The target is a chemotaxis phosphatase CheX-like protein from Pseudonocardiaceae.

Target sequence: MTEALPVPKQVRDVLSDLFNKDVTVNIADVPSADDVSAVAVYTRDPGMTLHGVIGFDLQLAANAAAAMGLVPPGGAEACVEDGELSGLLTDILKEVCNILTVLFTRDGGPHVKFNALYTPAAAITGDIRPHLAALGNRLDLKVDIAGGYKGGMLSVVATP

Starting binder sequence: MSAEEAEEELRELIQEYLREAREIQKEARKKGDEGELFEEIKKLQEKMEPKFEKAYAALRAAAQ

In silico complex, binder last:
């Protein structure tokens, strides 16, 4: 049985509710592995079995964290210019990812937990990268956030 | 207030916010009530927004 993915509207609504800002999403192509700068890993019981991953490019990672943490857009812009998240935005992005567990949650489905966030890109381990590249059970979106924030690429990839 | 002091107060405020958000998520997970999760996060953001506005204003003032 293929694990269910959210639909684009569900992703839009969750992000909009989380940021308390208008969010738009559009279906996009699978991003290049080089463009993914942060990966959230989700597991299910028993045995902390890998359930899925959510990948972010740097721009979305920084701007989603800033929007969640009520950090002005300039703070996200600075991280993008630096090429990696600040410690502060990393902490905020972890909480974003913890809440995004709802995207894998279904009535009657397994109990899914946020396990870890891997960032910057060099920290994304070789056992995680194949899941980012997996075809078939994935949703790839271009995300735009209102309020002066920039958008970016989001990938939701579930195990078969 | 110095820029350093303003930055420290902002950092502490953000950590308080993140701790409260994490607790809301934990409680919603225990209850199995995802709809209430987003309502509680929205209430927290509304409570914290004026505190952040003051903190960022103080930081801007200290930088001049």
């Amino acid at each position: 049985m293929t694990e269910a993915l959210p639909v684009p509207k569900q992703v839009r609504d969750v992000l909009s509710d989380l940021f308390n800002k208008d969010v738009t999403v559009n279906i996009a192509d699978v991003p290049s592995a080089d463009d993914v700068s942060a990966v959230a890993v989700y597991t299910r019981d028993p045995g902390m079995t890998l359930h899925g991953v959510i990948g972010f490019d740097l721009q979305l990672a920084a701007n989603a964290a800033a929007a969640m943490g009520l950090v002005p857009p300039g703070g996200a812009e600075a991280c993008v210019e630096d090429g990696e998240l600040s410690g502060l935005l990393t902490d905020i992005l972890k909480e974003v990812c913890n809440i995004l567990t709802v995207l894998f949650t279904r009535d009657g489905g397994p109990h899914v937990k946020f396990n870890a966030l891997y960032t910057p890109a060099a920290a994304i381990t070789g056992d995680i990268r194949p899941h980012l590249a997996a075809l078939g059970n994935r949703l790839d979106l271009k995300v735009d956030i209102a309020g002066g924030y920039k958008g970016g690429m989001l990938s939701v990839v579930a195990t078969p | 207030m110095s820029a350093e002091e303003a930055e420290e107060e902002l950092r502490e405020l953000i950590q308080e916010y993140l701790r409260e958000a994490r607790e809301i998520q934990k409680e919603a997970r225990k209850k199995g009530d995802e709809g209430e999760l987003f309502e509680e996060i929205k209430k927290l953001q509304e409570k914290m927004e004026p505190k952040f506005e003051k903190a960022y204003a103080a930081l801007r003032a200290a930088a001049q």

All structures and binding outcomes here are model predictions, and experiments might show something different.

The first design swaps L to I at position 18, in the binder's first helix, and performs on par with the starting sequence in silico. Leucine packs against target D91, I92 and E95, while isoleucine reaches only D91 and I92. Binder R29 gains a hydrogen bond to target H111. The site appears to tolerate a reshaped hydrophobic side chain, but the starting sequence remains the parent.

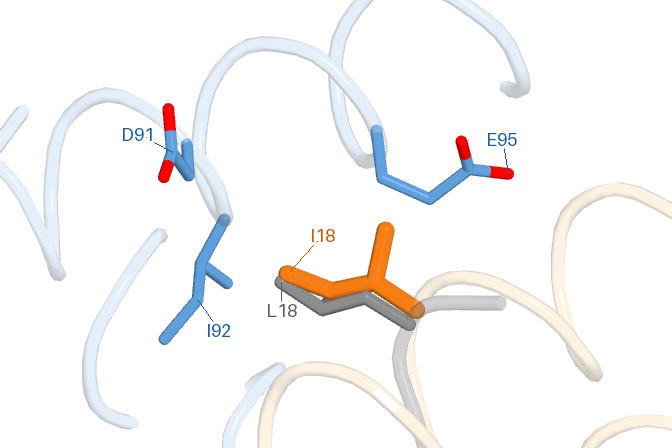
L to I at position 18, with the old side chain in gray, the new one in orange and target D91, I92 and E95 in blue. In every panel, a dashed line is a polar contact in that particular model; a bond that most other predictions lack is treated as absent in the text.

With L to N at position 18, the design underperforms the parent by a wide margin in silico. No reliable binding pose is predicted. Asparagine is close to leucine in size but polar, which suggests that the surface around target I92 needs a nonpolar partner here. Leucine stays.

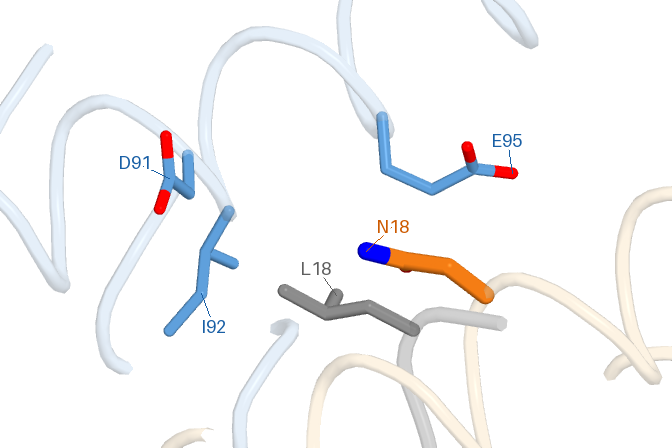
L to N at position 18, beside target D91, I92 and E95.

Combining S to T at position 2 with Y to L at position 17 gives a design that outperforms the parent in silico. Binder position 2, in a loop, makes no lasting target contact either way. In the first helix, Y17 packs against target M68 and G69 and hydrogen bonds to the M68 backbone, whereas leucine touches only G69. Binder Q45 now bonds to that backbone, perhaps because the smaller residue leaves room. Neither swap is tested alone, and both carry forward.

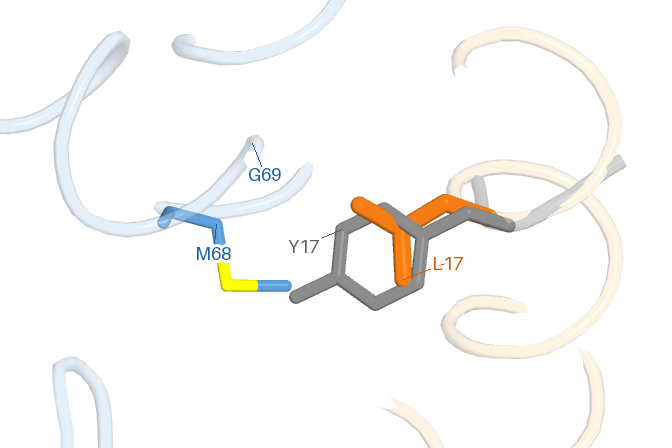
Y to L at position 17, beside target M68 and G69.

The next design, I to N at position 14, outperforms the parent in silico and replaces it. Isoleucine, in the first helix, lies against target L88 and I92, and asparagine keeps only L88. Binder L18 also loses its packing on target E95, and binder R22 its backbone hydrogen bond to that residue. These losses do not explain the gain, though the position evidently accepts a polar side chain.

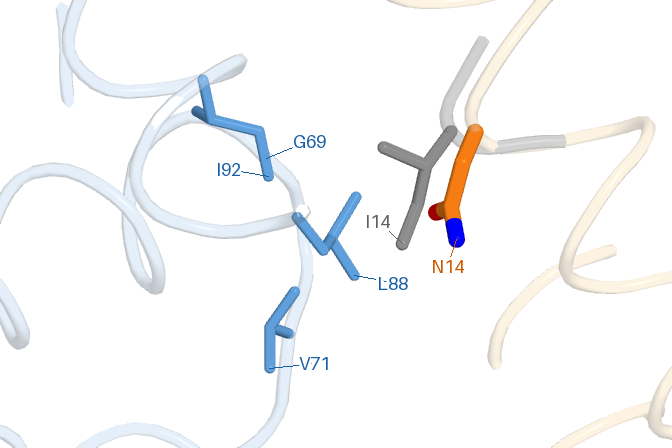
I to N at position 14, among target G69, V71, L88 and I92.

A design with E to N at position 34, Q to I at position 45 and F to H at position 52, all in the second helix, underperforms severely in silico and is dropped. It cannot be placed on the target with confidence. In the parent, E34 rests on target V102, F52 packs against target L70, and Q45 hydrogen bonds to the backbone of target L18 and M68. Isoleucine cannot make such bonds and histidine is a more polar partner for L70, but the effects cannot be separated.

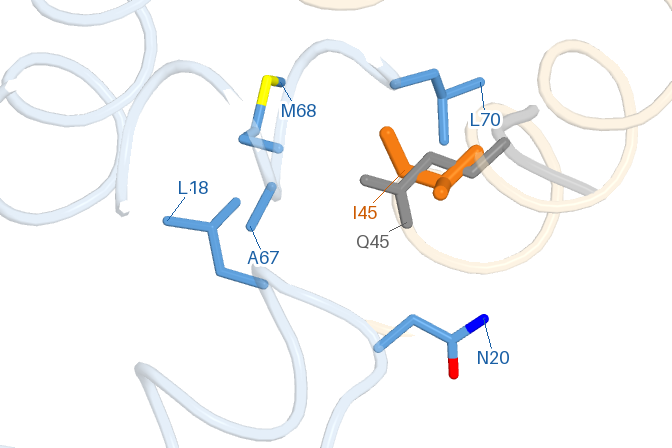
Q to I at position 45, with the variant laid onto the parent's pose near target L18, N20, A67, M68 and L70.

Swapping N to M at position 14, Q to R at position 25 and Q to V at position 45 yields a design that greatly underperforms in silico. Methionine extends its reach from target L88 to G69 and I92. Arginine keeps the packing on target N98 and I99 and adds a salt bridge to E95. Valine, however, only packs against target N20, giving up the glutamine's backbone bonds and its contact with target L70. That loss may outweigh the additions, although no swap is isolated. The parent stands.

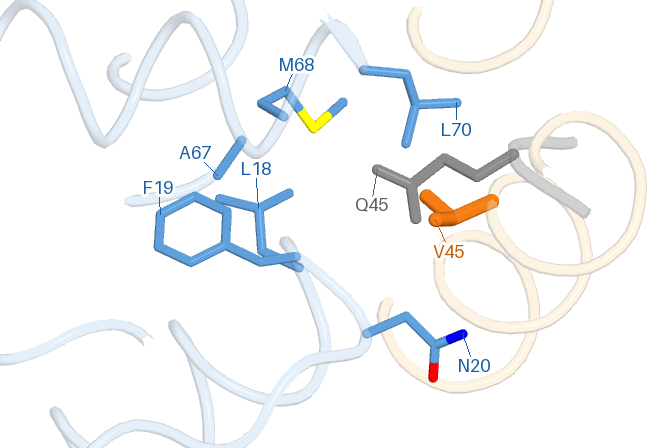
Q to V at position 45, near target L18, F19, N20, A67, M68 and L70.

On its own, Q to E at position 45 underperforms sharply in silico, with no dependable pose, and is discarded. Glutamate has nearly the shape of glutamine but carries a negative charge and cannot donate hydrogen bonds. The parent's amide probably donates to the backbone carbonyls of target L18 and M68, which a carboxylate would repel.

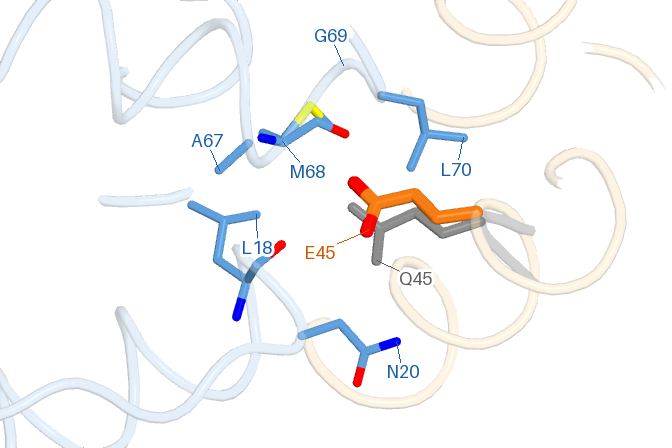
Q to E at position 45, with the variant laid onto the parent's pose near target L18, N20, M68 and L70.

The design carrying M to F at position 48 also underperforms heavily in silico. Either side chain, in the second helix, only grazes target L70. Binder R29 gains a bond to the backbone of target V112, while binder Q45 loses its packing on L70. The rigid ring may disturb its neighbors, but the contacts say little about so large a drop. Methionine is retained.

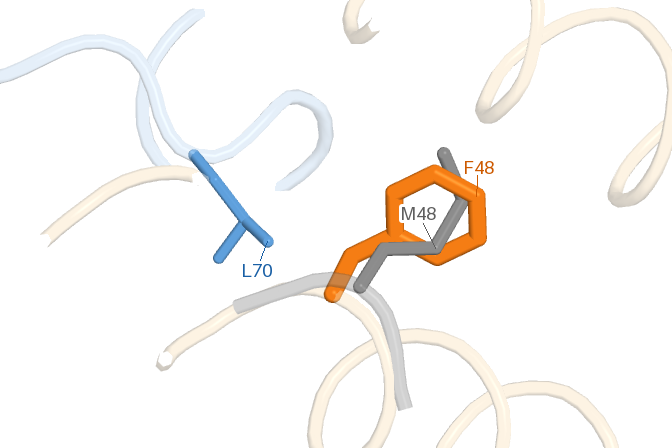
M to F at position 48, beside target L70.

Swapping E to F at position 34 leaves in silico performance essentially unchanged. Phenylalanine keeps the contact with target V102 and adds T105, and binder R29 bonds to the target V112 backbone. The negative charge seems dispensable here, yet extra hydrophobic contact brings no clear advantage, so the parent is kept.

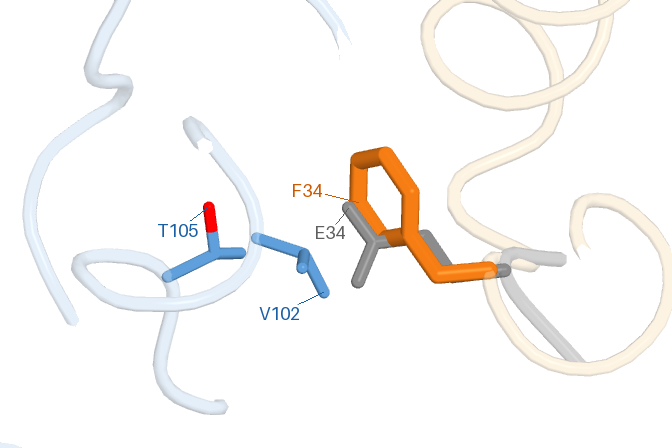
E to F at position 34, beside target V102 and T105.

Together, L to V at position 37, K to N at position 42 and Y to L at position 56 underperform the parent by far in silico. No trustworthy pose emerges. Along the parent's second helix, L37 brushes target I99 and V102, K42 packs against target N20, and Y56 lies on target P72. Each replacement is smaller, and the swap at 56 removes an aromatic ring, a common partner for proline. Any of them could be responsible, and none is kept.

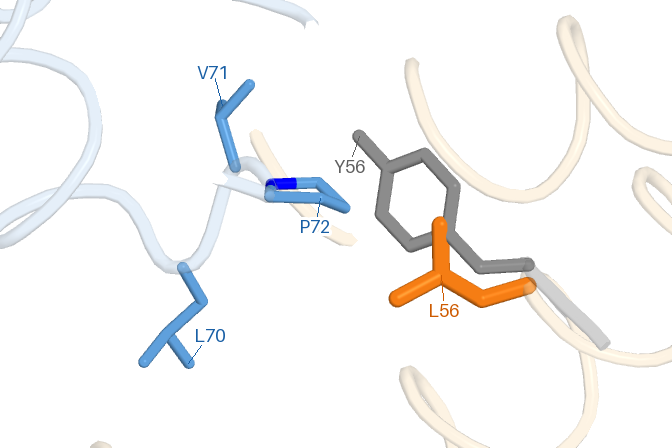
Y to L at position 56, with the variant laid onto the parent's pose near target L70, V71 and P72.

Pairing F to D at position 38 with Q to R at position 45 produces a design that underperforms in silico and is set aside. The binder adopts a different pose. The parent's F38, in the second helix, sits against target V14, D17, L18 and I99, whereas aspartate meets target V7 and K9. Arginine packs against target L5 and bonds to the P6 backbone. A charge probably suits the largely hydrophobic F38 site poorly, but the loss of Q45 could also account for the move.

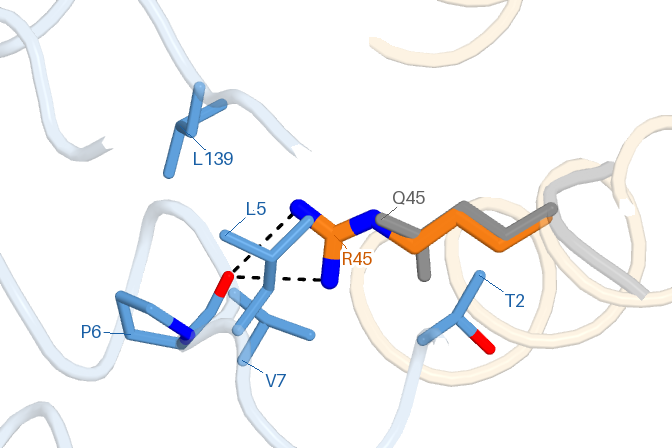
Q to R at position 45, with the old binder laid onto the new pose near target T2, L5, P6, V7 and L139.

K to D at position 42 underperforms drastically in silico, and the predicted pose becomes too uncertain to interpret. The parent's lysine packs against target N20, with the acidic target D17 nearby. A short, negative side chain plausibly loses that reach and repels D17. Lysine stays.

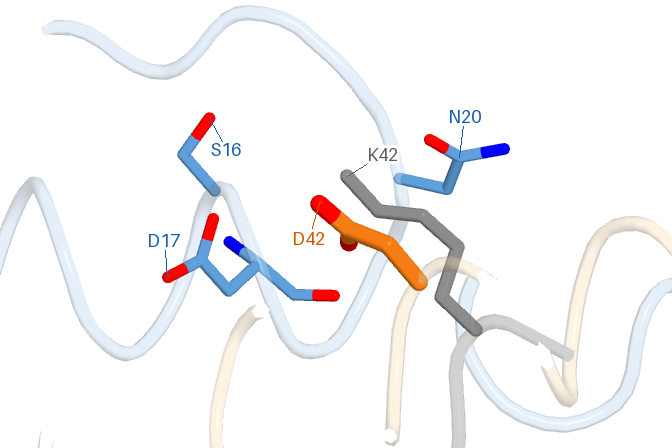
K to D at position 42, near target S16, D17 and N20.

With F to I at position 52, the design outperforms the parent in silico and takes its place. Both side chains pack against target L70. Elsewhere, binder L17 gains contact with L70, binder I41 meets target M68 and binder R29 bonds to the target V112 backbone, while binder R22 loses its packing on target E95. A smaller side chain that is still hydrophobic may let the helices settle more closely around L70.

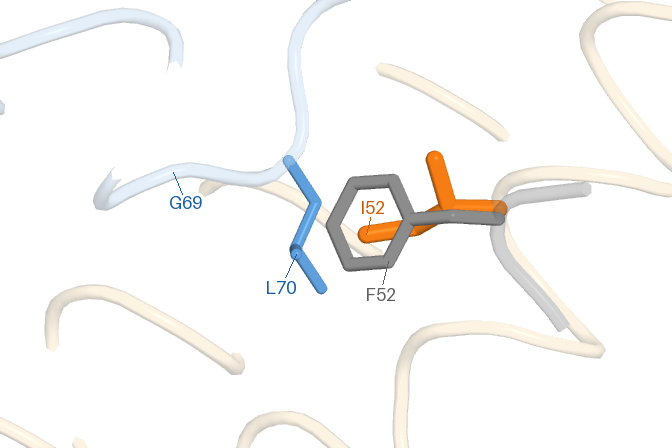
F to I at position 52, beside target G69 and L70.

The design combining E to A at position 9, R to E at position 11 and E to D at position 53 outperforms the parent in silico, and all three swaps carry forward. Binder positions 9 and 11 lie in the first helix and 53 in the second, and none contacts the target consistently before or after. Binder I41 loses its packing on target M68. The contacts leave the improvement unexplained, though an indirect effect on helix stability or charge distribution is possible.

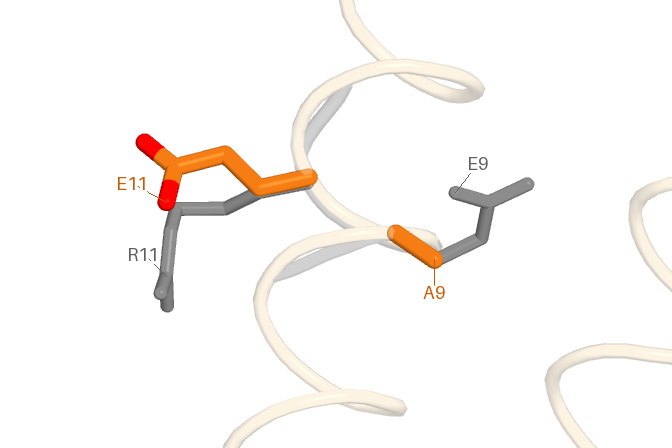
E to A at position 9 and R to E at position 11, with no target residue close enough to draw.

Q to R at position 15 together with R to K at position 22, both in the first helix, underperforms in silico. The new arginine packs against target L88 and forms a salt bridge with D91, where glutamine had no steady contact. Lysine packs against target E95, which R22 only skims. However, binder A21 loses its contact with E95, and binder R29 its hydrogen bonds to target H111 and the V112 backbone. These losses may outweigh the salt bridge, and the parent stands.

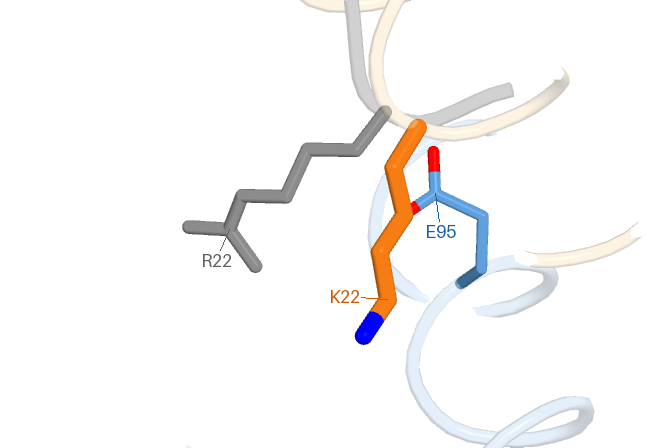
R to K at position 22, beside target E95.

When Q to R at position 15 is paired with E to A at position 49, the design roughly matches the parent in silico and is not adopted. Arginine makes no lasting target contact this time, and binder position 49, in the second helix, stays at the fringe of target L70. The result hints that the swap at 22 contributes to the previous drop, without isolating it.

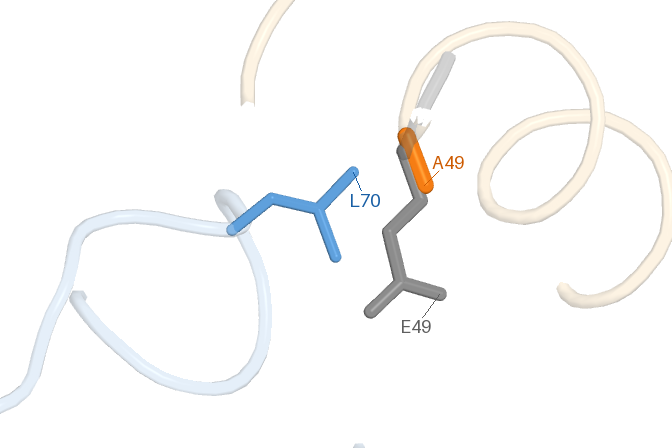
E to A at position 49, beside target L70.

A design with N to S at position 14 and E to S at position 34 underperforms in silico and is not kept. Serine at 14 still touches target L88, but serine at 34 scarcely reaches target V102. Binder Q25 loses its hydrogen bond to target N98, and binder R29 trades its bonds to target H111 and V112 for one to N98. Shorter side chains may loosen the fit, though the share of each swap is unknown.

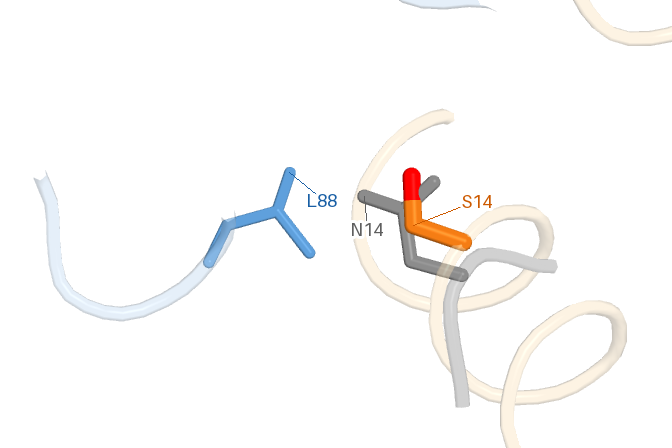
N to S at position 14, beside target L88.

The best design overall is the current parent, which far outperforms the starting sequence in silico and has a confidently predicted interface. It carries S to T at position 2, E to A at 9, R to E at 11, I to N at 14, Y to L at 17, F to I at 52 and E to D at 53.

Final binder sequence: MTAEEAEEALEELNQELLREAREIQKEARKKGDEGELFEEIKKLQEKMEPKIDKAYAALRAAAQ

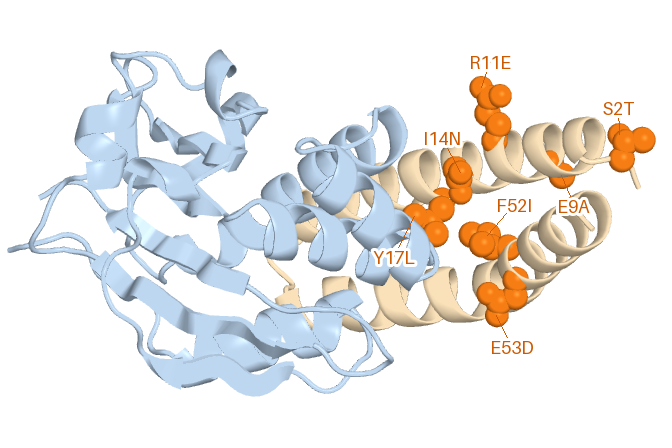
The final complex, with the target in pale blue, the binder in pale orange and the side chains that differ from the start as orange spheres.

Against this target, the predictions favor a binder that combines hydrophobic packing with hydrogen bonds to the target backbone. Single swaps support leucine or isoleucine at binder position 18 against target I92, glutamine at 45 for the backbone of target L18 and M68, and lysine at 42 beside target N20. They also favor asparagine over isoleucine at 14, isoleucine over phenylalanine at 52, and methionine over phenylalanine at 48.

With less direct support, the predictions favor binder L17 near target G69 and L70, binder F38 on the patch around target V14, L18 and I99, and binder Y56 on target V71 and P72. Polar links run from binder Q25 to target N98 and from binder R29 to target H111 and V112, while position 34 accepts glutamate or phenylalanine against target V102. The predictions disfavor asparagine at binder position 18, negative charge at 42 or 45, and every tested design that replaces Q45. Added contacts or salt bridges alone are no assurance of stronger predicted binding.